The starting design is a 118-residue nanobody that sits across several strands and neighbouring loops of its target, a DUF1488 domain-containing protein. Every structure and outcome here is computed, and none comes from an experiment.

Target sequence: MNQPTINLTAPILFADSTVLFSAYGFGWGYCAFALPSEVVCKELGAANPTPRQLLLAFELGKRRLLHAVEAKAAPDTGERVTLSAADL

Starting binder: QVQLVESGGGLVQAGGSLRLSCAASGFTSSLYESAWFRRAPGKEREFVAAIRWIDGSTFYTDSVKGRFTISRDHAKNTVSLQMNSLRPEDTAVYYCATLPVSWNRYYWGQGTRVTVSA

Numbering is sequential along each chain, with no antibody scheme. The binder's CDR1 meets target I12, L20, S22 and Y30, while CDR2 and framework residues gather around target T9, Y24 and Y30. CDR3 reaches target F14 and follows the loop from G78 to R80. Each mutant is compared with the baseline, the best design so far.

## Mutant 1: E33R

Binder E33, in CDR1, hydrogen-bonds to target S22 and Y30 and rests against the Y30 ring. Does E33R strengthen or weaken the complex?

It is predicted to weaken it greatly, and no reliable pose emerges. Arginine is longer and oppositely charged, and probably cannot replace glutamate as an acceptor for those hydroxyls.

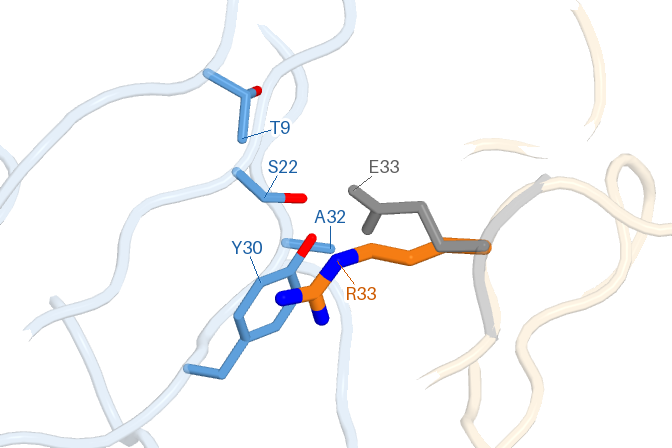
E33R overlaid on the baseline pose, with the old side chain gray, the new one orange and target S22 and Y30 blue. Each close-up shows one of several predicted models, with close polar atoms joined by dashes; the text counts only contacts that most of the models share.

## Mutant 2: R105N

In CDR3, binder R105 lies against target E79 and forms a salt bridge with it. Is R105N worth making?

Not for binding, where no change is expected. The asparagine only grazes target G78 and E79, so the salt bridge seems dispensable. The baseline stays.

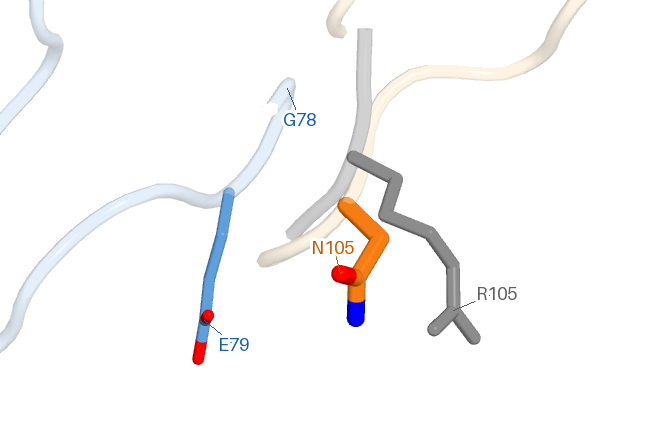
R105N beside target G78 and E79.

## Mutant 3: Y32F and R105S

Binder Y32, in CDR1, contacts target I12 and L20, while R105 pairs with target E79. Do Y32F and R105S impair binding?

No, predicted binding improves, and both enter the baseline. F32 adds target F21 to its contacts, S105 hydrogen-bonds to E79, and binder R52 now touches I12. Dropping a hydroxyl plausibly suits this greasy patch, though either substitution could be responsible.

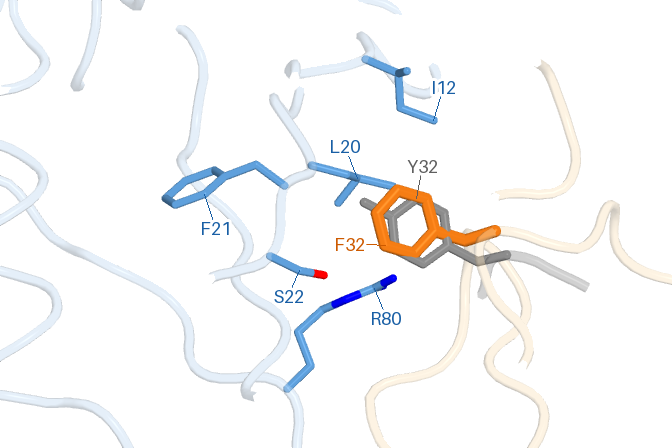
Y32F among target I12, L20 and F21.

## Mutant 4: E33R and F59Y

Binder E33 bonds to target S22 and Y30, and F59 in CDR2 lies against target T9, Y24 and Y30. Do E33R and F59Y make the association less stable?

Yes, the modelled association is far less stable, with no dependable pose. E33R did similar damage alone, making it the likely cause.

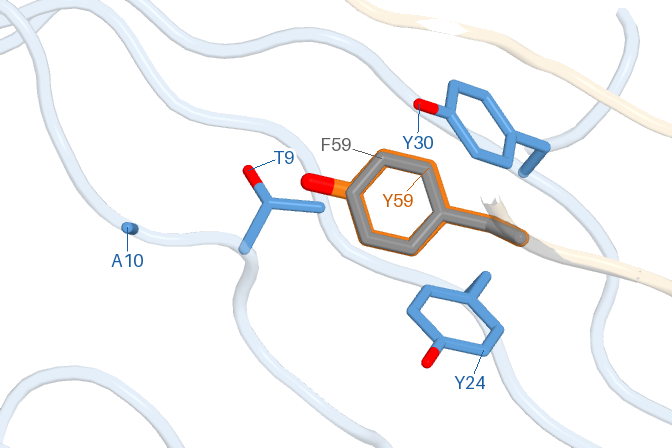
F59Y overlaid on the baseline pose, near target T9, Y24 and Y30.

## Mutant 5: F32Y and W103P

Binder F32 touches target I12, L20 and F21, and the backbone of W103 in CDR3 bonds to target R80. With F32Y and W103P as the only differences, would binding stay the same?

No, it is predicted to decrease. Y32 loses F21, P103 hardly reaches R80, and binder S105 loses its bond to target E79, although N104 gains contacts with R80. The restored hydroxyl, proline's constraint on the backbone, or both may be responsible.

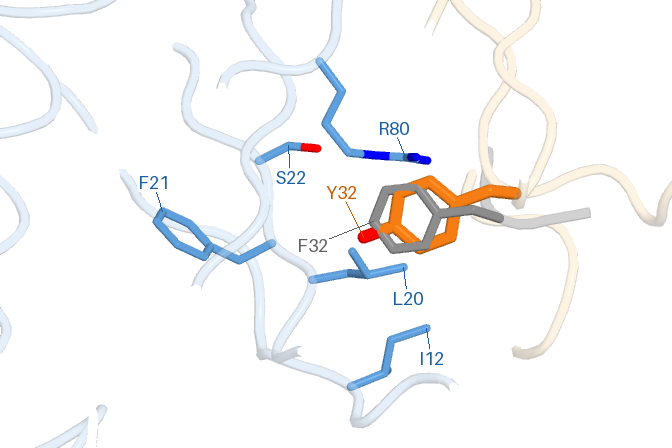
F32Y among target I12, L20 and F21.

## Mutant 6: F59Y

Binder F59 rests on target T9, Y24 and Y30. Does F59Y alone improve on the baseline?

No, computed binding is on a par, and the baseline stays. Y59 keeps T9 and Y24 but loses Y30, suggesting that this position tolerates a hydroxyl without profiting from it.

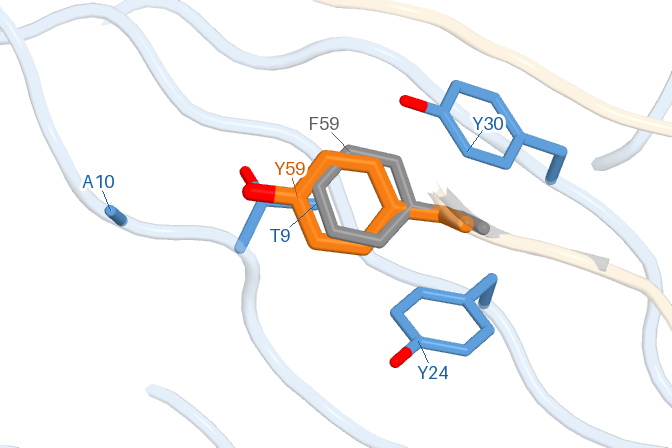
F59Y beside target T9, Y24 and Y30.

## Mutant 7: V101F and S105I

In CDR3, binder V101 touches target F14 and bonds through its backbone to target R80, while S105 bonds to target E79. Do V101F and S105I strengthen or weaken the complex?

They weaken it in the prediction, and the pose becomes uncertain. Isoleucine cannot make serine's side-chain hydrogen bond, and phenylalanine adds bulk, but their effects cannot be separated.

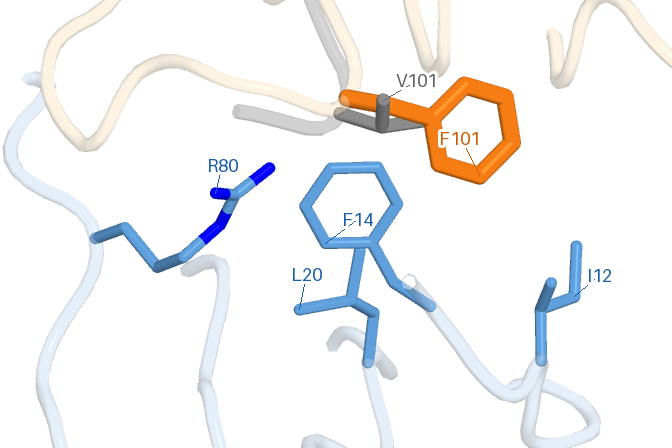
V101F near target F14, L20 and R80.

## Mutant 8: R52F and L99Q

Binder R52, in CDR2, hydrogen-bonds to target T9 and the A10 backbone and touches I12. Binder L99, in CDR3, leans on target R80. Are R52F and L99Q worth trying?

Probably not: binding is predicted to fall sharply, with no trustworthy pose. Phenylalanine cannot supply arginine's hydrogen bonds, and glutamine makes a nonpolar side chain polar. Either could be costly.

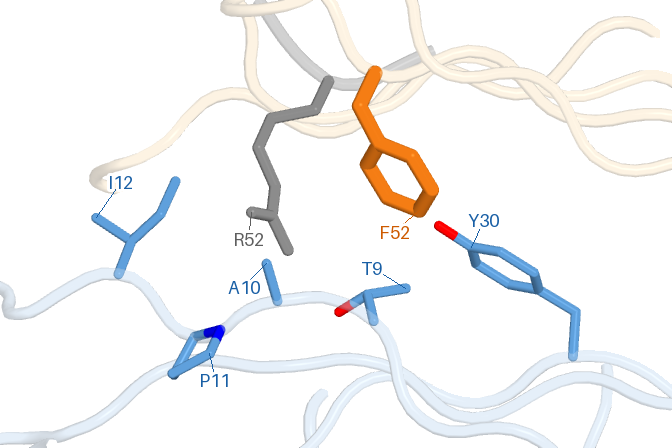
R52F near target T9, A10 and I12.

## Mutant 9: F32Y and L99F

Binder F32 sits against target I12, L20 and F21, and L99 against target R80. Do F32Y and L99F impair binding?

Yes, predicted binding is badly impaired, and the binder cannot be placed reliably. A rigid ring at 99 may crowd R80, though the hydroxyl at 32 could share the blame.

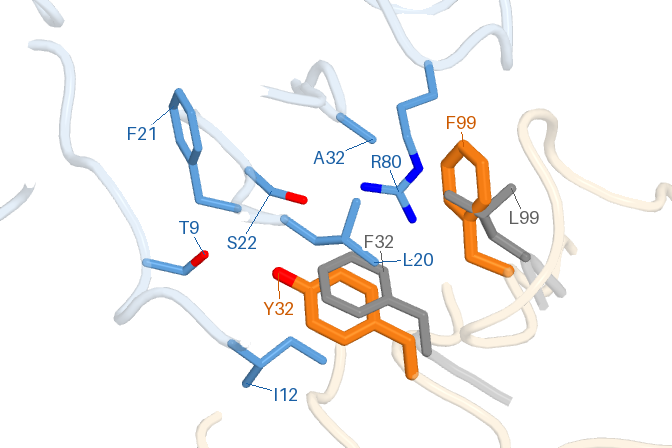
F32Y and L99F with target I12, L20, F21 and R80.

## Mutant 10: V101Y

Binder V101 contacts target F14 with its side chain and R80 with its backbone. Does V101Y make the association less stable?

No, the association is predicted to become far more stable, and V101Y joins the baseline. Y101 keeps both contacts and also reaches target L20, probably covering more of the hydrophobic patch. Phenylalanine here fared differently in mutant 7, so either the hydroxyl matters or S105I masked a benefit.

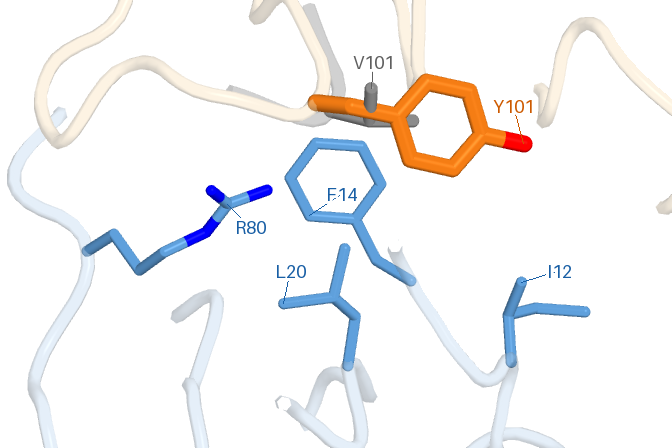
V101Y near target F14, L20 and R80.

## Mutant 11: N104D and Y106F

The binder's CDR3 residues N104 and Y106 bond backbone to backbone with target R80 and G78 respectively, and Y106 also rests on G78. Would binding be unchanged with N104D and Y106F?

No, it is expected to increase, and both are carried forward. The backbone bonds persist, F106 adds target Y30, and binder F47 gains a backbone bond to target D76. Binder F32 and E33 lose their packing against I12 and Y30, and S105 loses its bond to E79. A less polar ring may suit Y30, but D104 could also contribute.

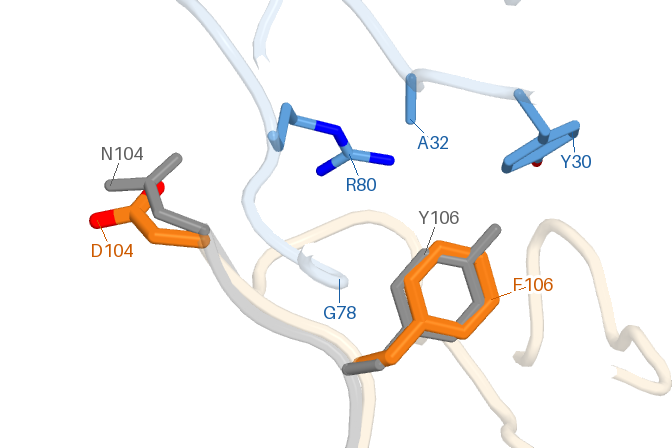
Y106F and N104D with target Y30, G78 and R80.

## Mutant 12: D104E and F106T

Binder D104 pairs with the backbone of target R80, while F106 bonds to target G78 and touches both G78 and Y30. Do D104E and F106T improve on the baseline?

No, computed binding declines steeply. E104 and T106 still bond to R80 and G78, but threonine misses Y30. Binder F47 loses target Y24 and D76, and Y101 trades its R80 bond for contacts with target I12 and L13. The missing ring is a plausible cause.

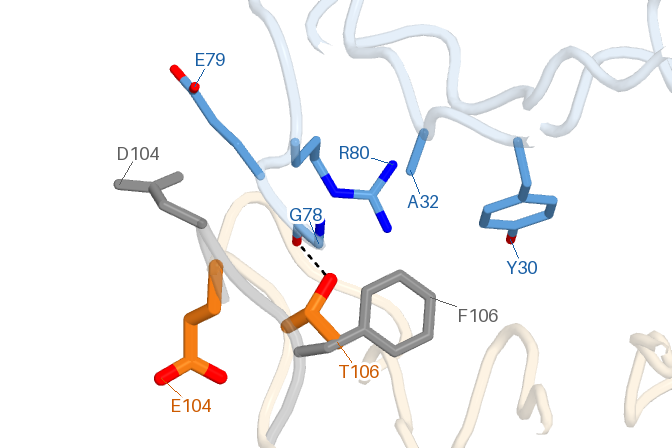
F106T and D104E with target Y30, G78 and R80.

## Mutant 13: D104E and F106I

Again, binder D104 holds target R80, and F106 spans target Y30 and G78. Does pairing D104E with F106I strengthen or weaken the complex?

It greatly weakens the modelled complex. The pose shifts, leaving E104 without a steady partner and I106 against target F26. Binder F37 and F47 lose target D76, and A50 loses Y30. Hydrophobicity alone may be insufficient at 106.

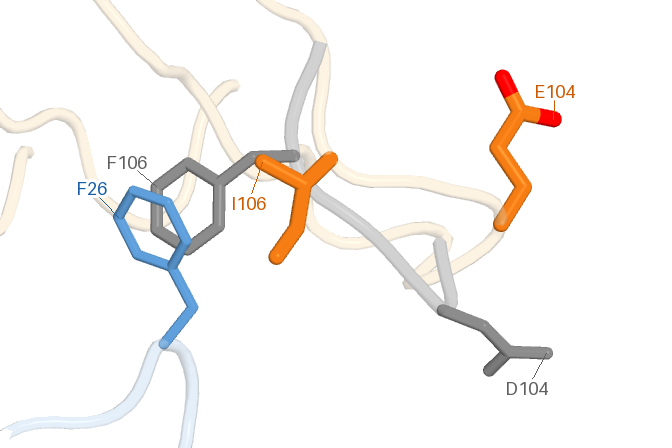
F106I and D104E with target F26, the baseline overlaid on the mutant.

## Mutant 14: F106I

Binder F106 bridges target Y30 and G78. Is F106I worthwhile with D104 left in place?

Probably not, as a large drop in binding is predicted. The binder shifts again, I106 meets target F26, and contacts with target D76, Y30 and R80 are lost. This substitution is enough on its own, suggesting that a branched side chain cannot stand in for the flat ring.

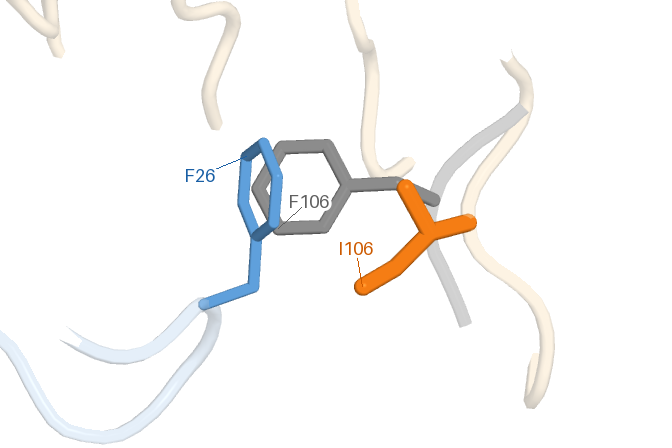
F106I with target F26, the baseline overlaid on the mutant.

## Mutant 15: W103S and D104P

Binder W103 and D104 both hydrogen-bond to target R80 through their backbones. Do W103S and D104P impair binding?

No, predicted binding is left intact, and the baseline stays. Both bonds survive, and binder P100 adds another backbone bond to R80. Backbone placement appears to matter more here than side-chain identity.

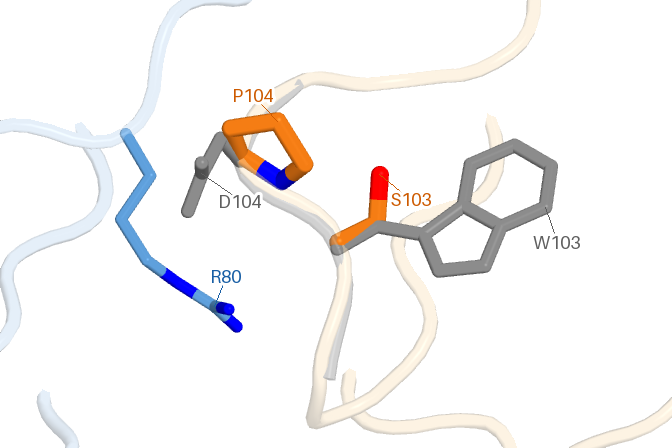
D104P and W103S beside target R80.

## Mutant 16: S102M

Binder S102, in CDR3, sits against target F14. Does S102M make the association less stable?

Yes, its computed stability falls. M102 still touches F14, and binder F32 and F37 even gain contacts with target I12 and Y30 respectively. The contacts do not explain this loss.

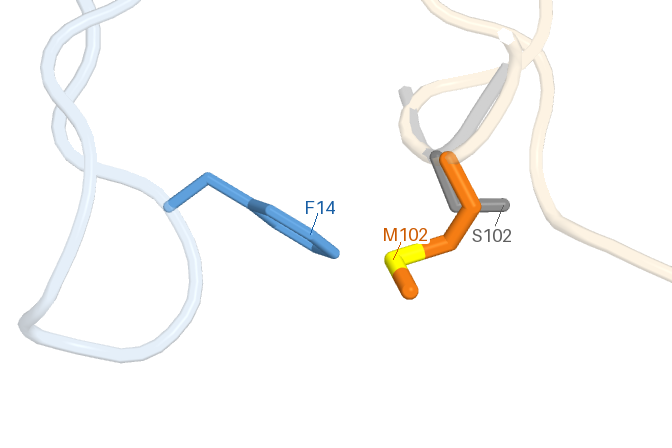
S102M beside target F14.

## Mutant 17: F32I

In the current baseline, binder F32 rests on target L20. If F32I were the only difference, would binding hold steady?

No, it is predicted to drop sharply. I32 touches target F14 and L20, but binder S102 loses F14 and F47 loses its bond to target D76. Isoleucine's branched shape may fit this patch less well than a ring.

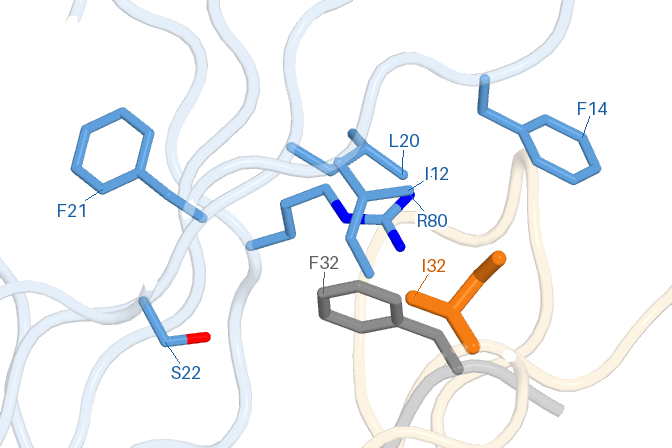
F32I among target I12, F14, L20 and F21.

## Mutant 18: L99E and F106Y

Binder L99 lies along target R80, and F106 contacts target Y30 and G78. Does the version with L99E and F106Y bind better than the baseline?

No, predicted binding is far poorer, with no convincing pose. Earlier baselines accommodated Y106, so suspicion falls on L99E, which may bury a charge despite the nearby arginine. The pair leaves that unproven.

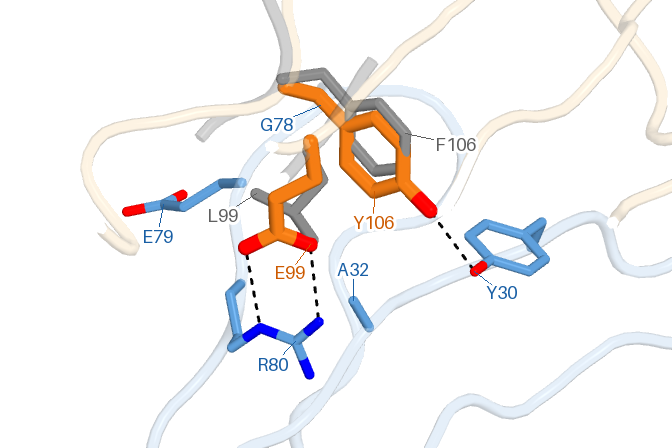
F106Y and L99E with target Y30, G78 and R80.

## What this target wants

The best design overall is mutant 11, which carries Y32F, V101Y, N104D, R105S and Y106F. It is predicted to bind far better than the start, with a confidently modelled interface.

Final binder: QVQLVESGGGLVQAGGSLRLSCAASGFTSSLFESAWFRRAPGKEREFVAAIRWIDGSTFYTDSVKGRFTISRDHAKNTVSLQMNSLRPEDTAVYYCATLPYSWDSFYWGQGTRVTVSA

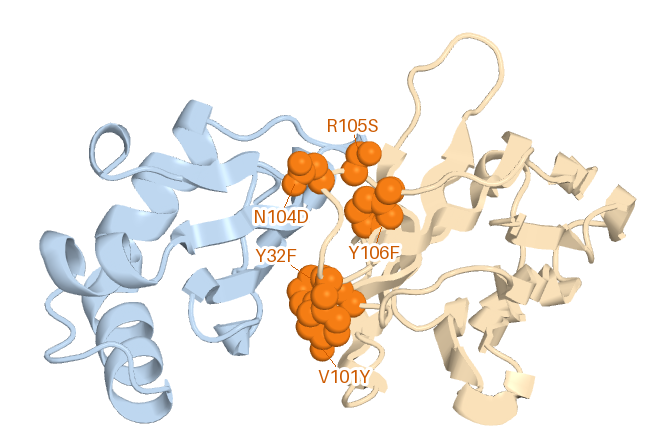
The final complex, with the target pale blue, the binder pale orange and side chains that differ from the start as orange spheres.

The predictions favor aromatic rings at three binder positions: phenylalanine at 32 against target L20, tyrosine at 101 over target F14 and L20, and phenylalanine at 106 against target Y30 and G78. Binder F47 and F59 add rings around target Y24, and tyrosine serves about as well at 59.

They also favor keeping binder E33 as a hydrogen-bond acceptor for target S22 and Y30, and serine over methionine at 102. Binder R52, bonded to target T9 and A10, and L99, against target R80, look worth preserving, although neither was changed alone. Positions 103 and 104 mainly seem to need a backbone that can bond to R80, and 105 needs no salt bridge.

The predictions argue against arginine at 33 and isoleucine at 32 or 106. With less certainty, because the evidence comes from paired substitutions, they also discourage threonine at 106, proline at 103, isoleucine at 105, phenylalanine at 52, and a polar, charged or aromatic replacement for L99.